# Shaping a minibinder against a Bacillaceae DUF4176 protein

The target is a DUF4176 domain-containing protein from Bacillaceae, possibly a single domain of it: MLYSKKYLPVGSVIGLENDARRLMVIGRQLYSETNNVIRDYAAVSFPNGFIDAQEKFILFDNDDIAIVYHYGYVDEMEMELDRLLTEAESKKD

The starting design is an 84-residue minibinder: SYAELLERAASEIEAYVEKTYEEAEFKDPADKYTVDMMVINQMKLIKKIKKAKDLSKKIFYKEALQANLAIYKAKLEEVEAKLQ

Computed backbone of the complex, before any changes:
Amino acid sequence: MLYSKKYLPVGSVIGLENDARRLMVIGRQLYSETNNVIRDYAAVSFPNGFIDAQEKFILFDNDDIAIVYHYGYVDEMEMELDRLLTEAESKKD
Amino acid sequence: SYAELLERAASEIEAYVEKTYEEAEFKDPADKYTVDMMVINQMKLIKKIKKAKDLSKKIFYKEALQANLAIYKAKLEEVEAKLQ
């Protein structure tokens, strides 16, 4: 279909495989200190977001996503950032 | 069988998405970007419907596909309105 990877915009709401929670994407290509790897997404629970300052965001990858409920806002800035994220992902191959 | 009915429905949605995407015109590049992502995700769901062995998973993916189809149709209406 398309020949370049695209990241969902921040603000996108998704569901993971075998998980009843809905999650809202707040970041892309995040370094996980625990596993010393880069993850495709960071998200928080939807619709509440963070309930307190100590709450941790959830890390996952594109292949973990089962459904997209909402596509986040896109403008020229988001398209440019996605281009850069896609280039960084391609250089890992 | 019900599994075959779900797969046929997925193929009908696939044809609809392909036709409407081919016919779509975009004034705003951000709209094309979003619609491209919608098409990619719908095709992934269609593939999951066809490959899933578990009927309950097929049903889950089909429901997800129908929800995404509604969002896709609404977005195309918005896009078409901008062309006037």

The site on the target spans the N-terminal loop from Met1 to Pro9, loop residues Glu17 and Asn18, helical Asn62 and Asp63, and a strand from Ala66 to Tyr69. It continues through Tyr71 and Val74 to helical Met79 and Asp82. Initially, the binder's second helix faces the N-terminal loop and the region from Tyr71 to Asp82, while its third helix lies by Glu17 and the strand.

Every structure and effect described here is a prediction, and none rests on a binding measurement. Each variant is made from the current lead, the best design up to that point, and compared with it.

## 1. Met38Lys

Met38Lys ranks far worse than the starting design. Met38, in the binder's second helix, rests against target Tyr71, and with lysine there the complex cannot be modelled reliably. Both side chains are long and flexible, but lysine ends in a charge that is costly to bury, a plausible source of the loss.

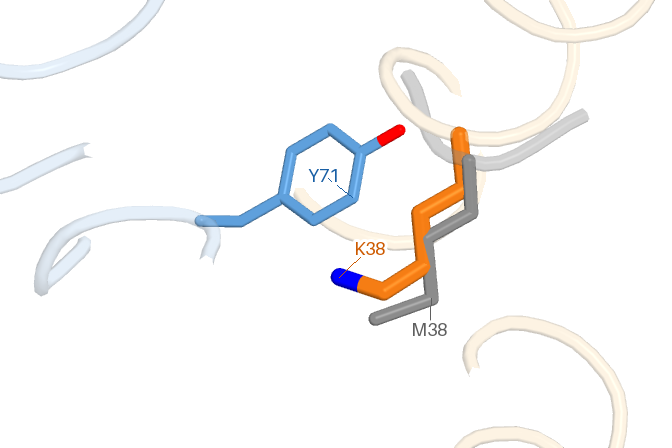
Met38Lys beside target Tyr71, with the old side chain in gray, the new one in orange and target residues in blue. The close-ups each come from a single predicted structure, whose polar contacts are dashed; a bond that most other predictions lack is treated as absent in the text.

## 2. Phe60Lys

Phe60Lys is predicted to be harmless, though it brings no gain. In the third helix, the phenylalanine lies against target Ala66, whereas the lysine only grazes target Asn18. The ring's contact therefore seems dispensable, and the starting design remains the current lead.

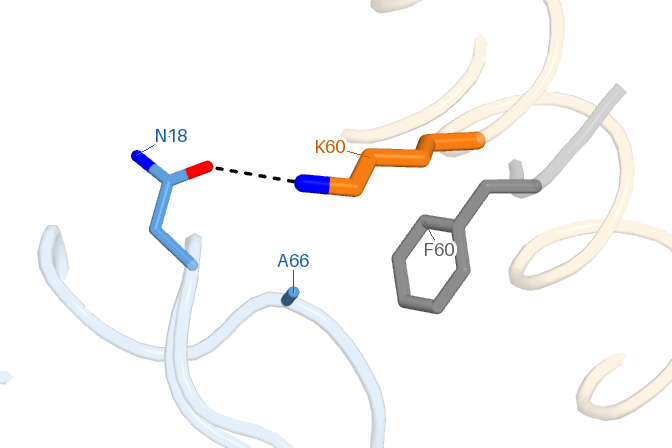
Phe60Lys with target Asn18 and Ala66.

## 3. Pro29Lys and Met38Phe

With Pro29Lys and Met38Phe together, the modelled interface deteriorates sharply. In the current lead, Pro29 meets target Met79 and Met38 meets target Tyr71, but the variant has no dependable placement. A rigid ring may fit poorly where methionine can bend, although the new lysine could equally be responsible.

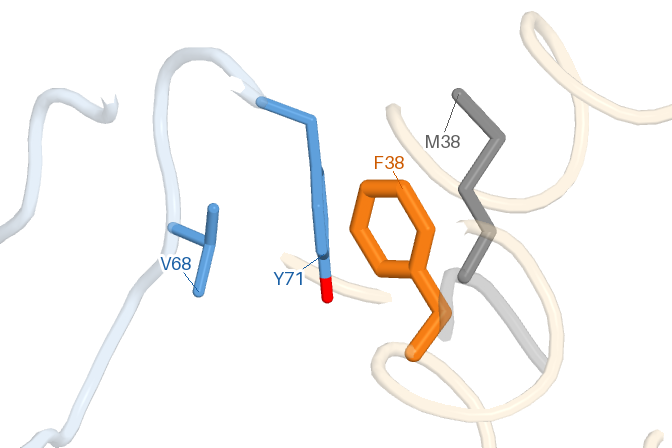
Met38Phe with target Val68 and Tyr71.

## 4. Met38Trp

Met38Trp is a far poorer predicted binder. Again the model cannot settle on a bound arrangement, so no new contacts can be described. Tryptophan is largely nonpolar, which suggests that hydrophobicity alone is insufficient beside target Tyr71. A slim, flexible, uncharged side chain would account for methionine's advantage over all three replacements.

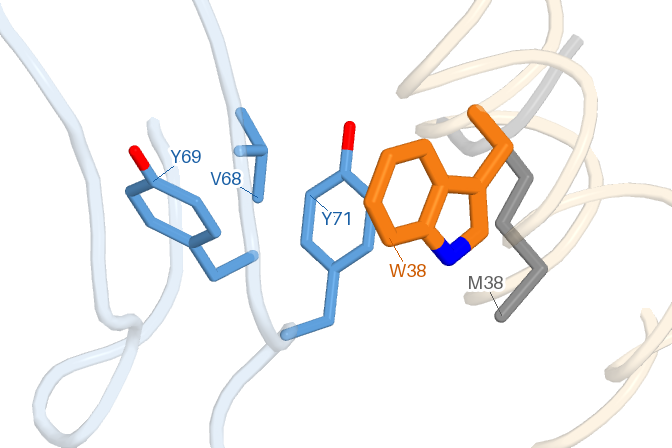
Met38Trp with target Val68, Tyr69 and Tyr71.

## 5. Tyr33Asn and Ile40Asn

The combination of Tyr33Asn and Ile40Asn ranks about level with the current lead. Tyr33, in the second helix, touches target Lys6, Val74 and Met79 and hydrogen-bonds to target Asp82. Asn33 keeps Val74 and Met79 but bonds to target Lys5 instead.

Binder residue 40 shifts from target Leu2 to Tyr3, which binder Asp36 and Val39 also reach, while binder Met37 loses target Pro9. These gains and losses may cancel, and neither mutation is retained.

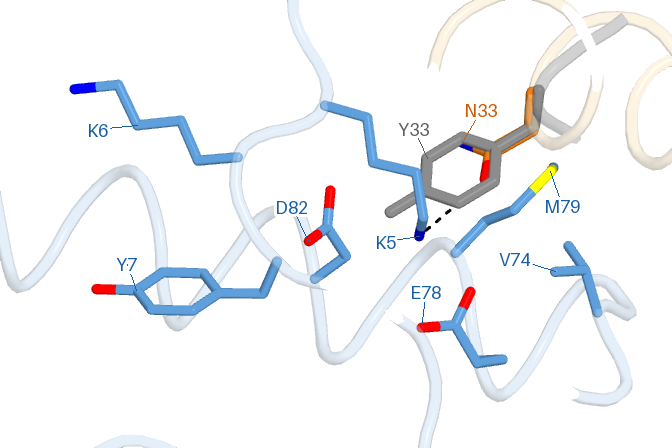
Tyr33Asn with target Lys5, Lys6, Val74, Met79 and Asp82.

## 6. Tyr33His

Tyr33His outperforms the starting design in silico and becomes the current lead. Histidine still lies against target Val74, Met79 and Asp82, but gives up the contact with target Lys6 and the hydrogen bond to Asp82. A smaller polar ring may suit this partly nonpolar, partly charged patch, though the contacts alone do not explain the gain.

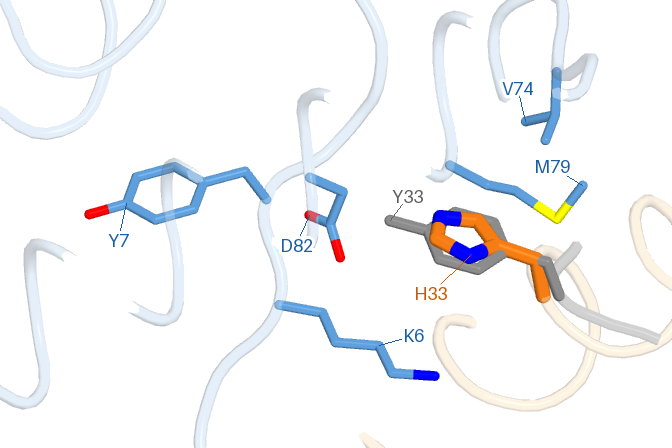
Tyr33His with target Lys6, Val74, Met79 and Asp82.

## 7. Met37Ile and Ile40Met

Adding Met37Ile and Ile40Met improves the modelled interface. Ile37 preserves methionine's contacts with target Lys6, Leu8 and Tyr71, but not with Pro9. One helical turn away, residue 40 moves from target Lys6, its partner in the current lead, to Tyr3 and Lys5. Binder Tyr21 gains a hydrogen bond to the backbone of target Leu2, and binder His33 now reaches target Lys6.

A compact side chain at 37 and a longer one at 40 may accommodate the target's N-terminal loop better. Their separate contributions are unknown, and both are carried forward.

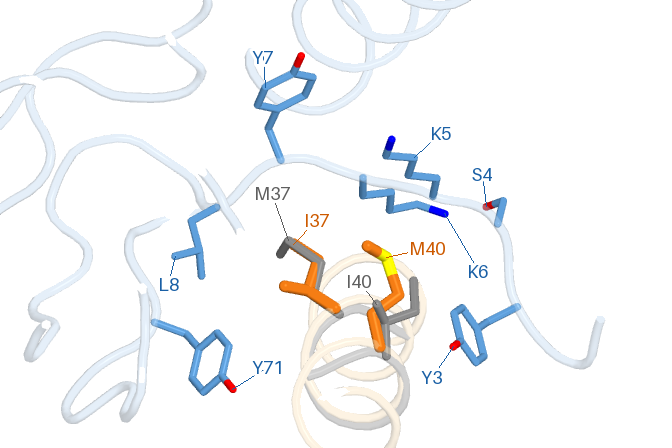
Met37Ile and Ile40Met with target Tyr3, Lys5, Lys6, Leu8 and Tyr71.

## 8. Thr34Ile

Thr34Ile leaves the ranking essentially unchanged. The isoleucine keeps threonine's contact with target Tyr71 and extends to target Val74. Elsewhere, binder Ile37 picks up target Pro9 and binder Ala64 picks up target Ile67. The added nonpolar contact brings no evident advantage, so threonine stays.

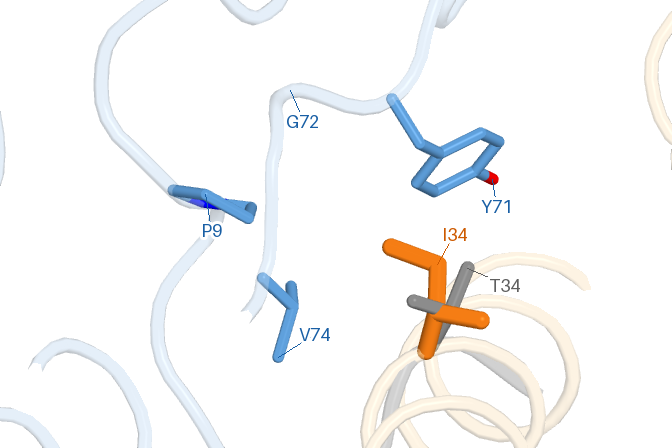
Thr34Ile with target Tyr71 and Val74.

## 9. Ala30Val and Leu45Met

Ala30Val with Leu45Met is predicted to be neutral. Val30 spreads from target Val74 onto Asp75 and Met79, and Met45 reaches target Ile67 where leucine only brushed Ala66. Other second-helix contacts rearrange: binder Asn41 settles against target Val68 and Tyr71, but binder Pro29 loses target Met79 and binder Thr34 loses Tyr71. The larger reach seems to redistribute the packing, and the pair is set aside.

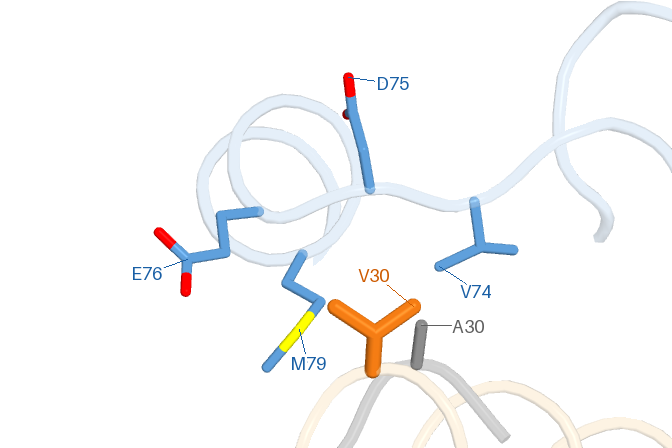
Ala30Val with target Val74, Asp75 and Met79.

## 10. Ile37Tyr

Ile37Tyr underperforms badly in silico. The tyrosine keeps target Lys6, Leu8 and Tyr71, adds Tyr7 and hydrogen-bonds to target Asn62. Binder His33 gains a hydrogen bond to target Asp82 but loses Lys6, and binder Tyr21 lets go of target Leu2 and Tyr3. The bulky ring may displace the target's N-terminal loop, at a cost that new hydrogen bonds do not repay.

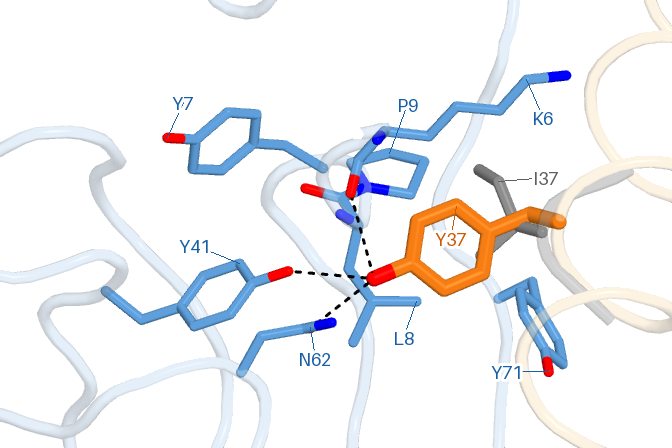
Ile37Tyr with target Lys6, Tyr7, Leu8, Asn62 and Tyr71.

## 11. His33Tyr

His33Tyr, which restores the original residue, ranks far worse. The tyrosine touches target Val74 and Met79 but lacks histidine's contacts with Lys6 and Asp82. Binder Tyr21 also loses target Leu2 and Tyr3, despite gains between the binder and target Ile65, Ile67 and Tyr71. Tyrosine reached Lys6 and Asp82 in the starting design, so its fit probably depends on its neighbours at binder positions 37 and 40.

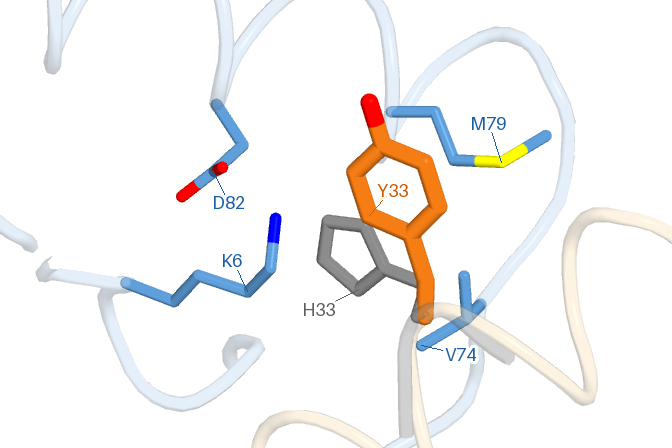
His33Tyr with target Lys6, Val74, Met79 and Asp82.

## 12. Tyr61Phe

Tyr61Phe makes little difference to predicted binding. Removing the hydroxyl from this third-helix residue abolishes a hydrogen bond to target Glu17, while the ring stays against that glutamate. The bond apparently contributes little, perhaps because water can serve as a partner instead. The current lead keeps its tyrosine.

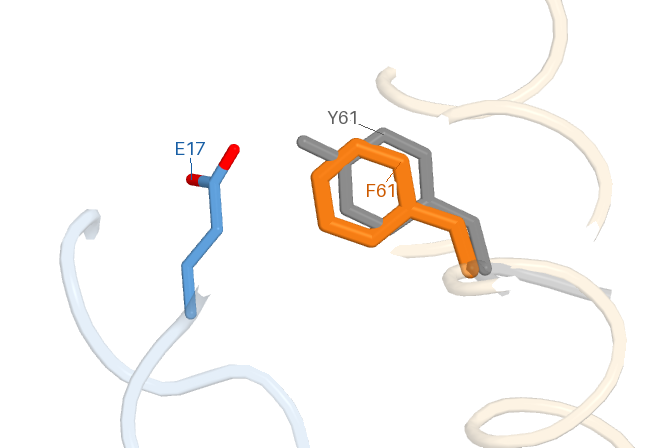
Tyr61Phe with target Glu17.

## 13. Glu18Asp

Glu18Asp ranks neither better nor worse. This first-helix glutamate has no persistent partner on the target, and the shorter aspartate only skims target Met1. Binder Tyr21 loses its hydrogen bond to the backbone of target Leu2, so that bond alone is unlikely to explain the large losses in variants 10 and 11. Glutamate is retained.

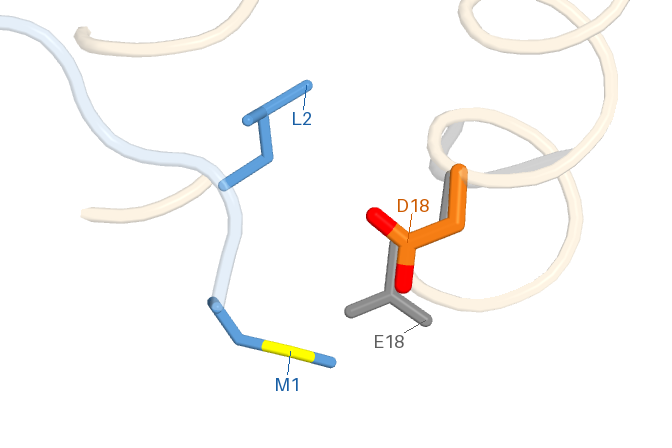
Glu18Asp with target Met1 and Leu2.

## 14. Asn68Ile

Asn68Ile is predicted to be severely harmful. Asn68, in the binder's third helix, lies against target Ile67 and hydrogen-bonds to the backbone of target Val68. With isoleucine, no trustworthy complex emerges. The edge of a strand presents polar backbone groups, and a hydrocarbon side chain would probably cover them without supplying a partner.

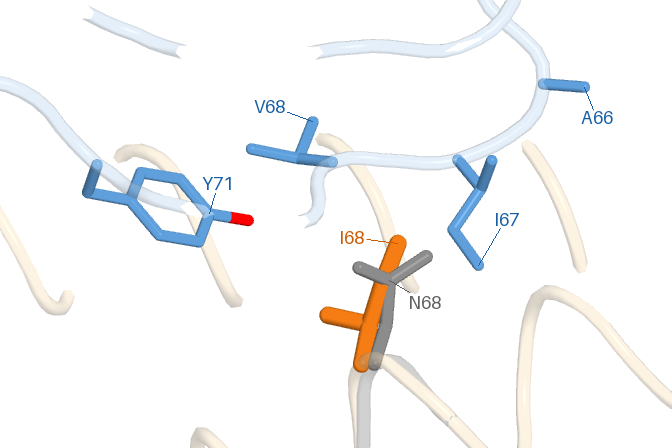
Asn68Ile, with the variant laid onto the earlier design's pose, beside target Ala66, Ile67, Val68 and Tyr71.

## 15. His33Ile and Ile37Asp

His33Ile combined with Ile37Asp gives a much poorer predicted binder. Ile33 keeps target Val74 and Met79 but not Asp82, and Asp37 remains beside target Leu8 and Tyr71. Both lose target Lys6, as does binder Asp36. A carboxylate in nonpolar surroundings is a likely burden, but the loss of histidine may matter too.

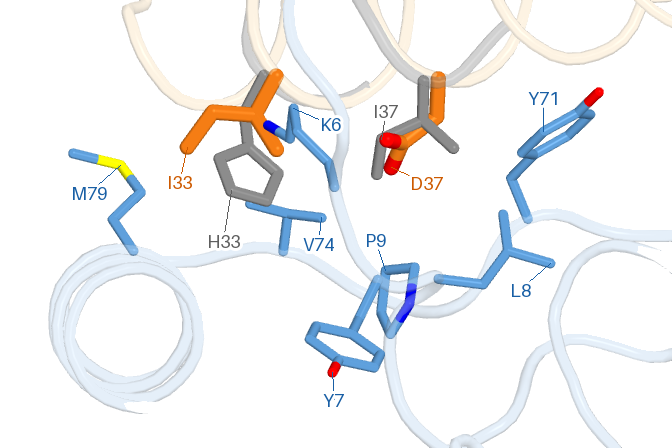
His33Ile and Ile37Asp with target Lys6, Leu8, Tyr71, Val74 and Met79.

## 16. Phe60Ile

Phe60Ile performs on a par with the current lead in silico and is not adopted. Like lysine earlier, isoleucine leaves target Ala66 and makes only glancing contact with target Asn18. Binder Ala64 now touches Ala66, and binder Asn68 bonds to its backbone. Position 60 appears tolerant of aromatic, aliphatic and charged side chains.

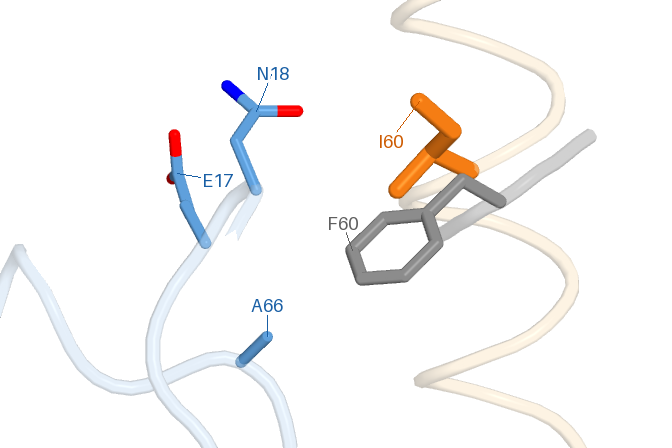
Phe60Ile with target Glu17, Asn18 and Ala66.

## 17. Met43Ala and Lys48Pro

The modelled interface deteriorates greatly with Met43Ala and Lys48Pro. Binder Met43 rests on target Tyr3, while binder Lys48 forms a salt bridge with target Glu17 and a hydrogen bond to the backbone of target Asp63. Neither replacement keeps a lasting contact, and binder Tyr21 and His33 lose contacts with the target's N-terminal loop. Proline could also distort the second helix, but the damage cannot be assigned to one mutation.

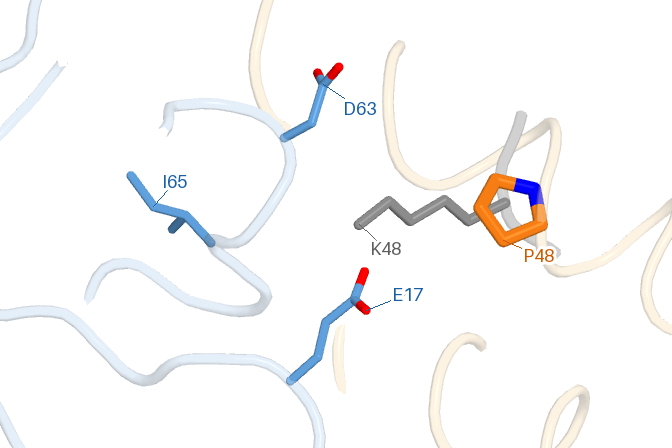
Lys48Pro with target Glu17, Asp63 and Ile65.

## 18. Asn41Leu

Asn41Leu is predicted to be helpful and joins the current lead. This second-helix position trades a hydrogen bond to target Tyr71 for nonpolar contact with target Val68. Binder Ala64 and Asn68 engage target Ala66, while binder Tyr21 and Val39 lose contacts at the target's N-terminus. The Ala66 contacts also appear in variants that bring no gain, so leucine's fit against valine is the likelier explanation.

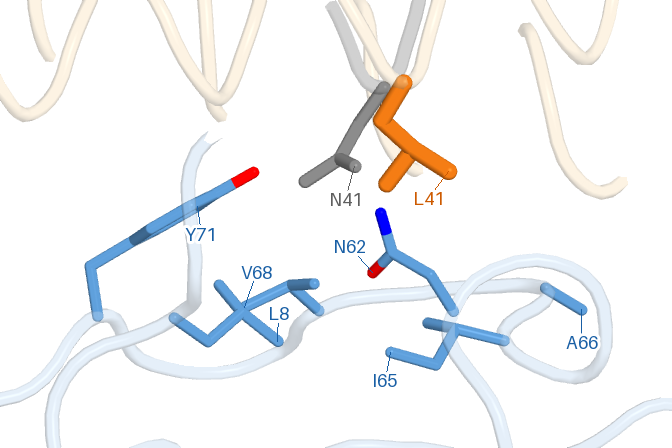
Asn41Leu with target Leu8, Val68 and Tyr71.

## 19. Glu18Asp and Ala64Glu

Glu18Asp paired with Ala64Glu ranks far worse. Binder residue 18 loses the contact it now has with target Met1, while Glu64 stays against target Ala66. Binder Leu41 loses target Val68, binder Lys44 its hydrogen bond to the backbone of target Ile65, and binder Lys48 its salt bridge with target Asp63.

Glu18Asp alone was neutral in an earlier lead, which casts suspicion on Ala64Glu without isolating it. A larger, charged side chain may push the binder away from the strand.

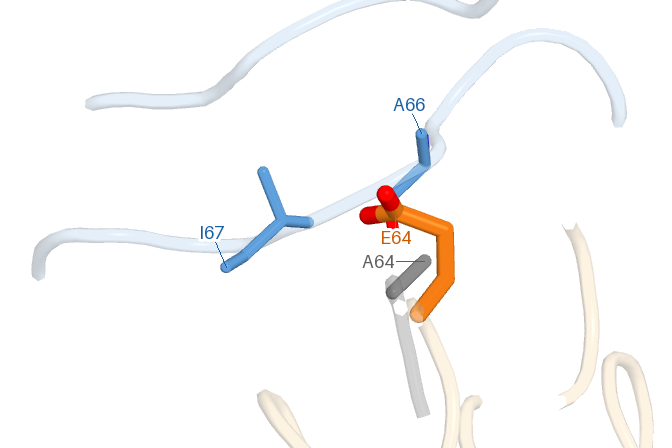
Ala64Glu with target Ala66 and Ile67.

## What the target asks of a binder

The best design is variant 18, which carries Tyr33His, Met37Ile, Ile40Met and Asn41Leu. It ranks far better than the starting design, and its interface is predicted with confidence.

Its sequence is: SYAELLERAASEIEAYVEKTYEEAEFKDPADKHTVDIMVMLQMKLIKKIKKAKDLSKKIFYKEALQANLAIYKAKLEEVEAKLQ

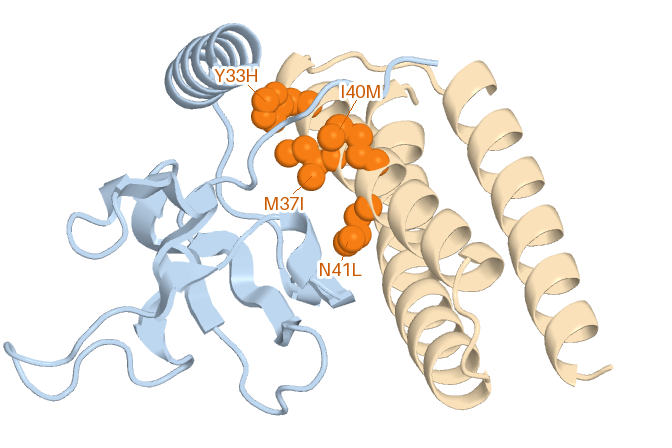
The final complex, with the target in pale blue, the binder in pale orange and the side chains that differ from the start as orange spheres.

The predictions favor an aliphatic core on the binder's second helix: Ile37 against target Lys6, Leu8 and Tyr71, Met38 against Tyr71, and Leu41 against Val68. Met40, favored together with Ile37, follows the target's N-terminal loop. At binder position 33, histidine is preferred to tyrosine for spanning target Lys6, Val74, Met79 and Asp82.

Along the target's strand, the predictions favor an amide at binder position 68 that can bond to the backbone of Ala66 and Val68. Less certainly, they favor a small residue at binder position 64, Met43 against target Tyr3, and Lys48 facing target Glu17 and Asp63. Binder positions 34, 60 and 61 tolerate the replacements tried.

The models argue against bulky rings at binder positions 37 and 38, lysine at 38 and isoleucine at 68. On the evidence of paired mutations only, acidic residues at 37 or 64 and proline at 48 are also best avoided. Overall, the predictions favor close nonpolar fit around target Leu8, Val68 and Tyr71, with hydrogen bonding kept for the strand's backbone.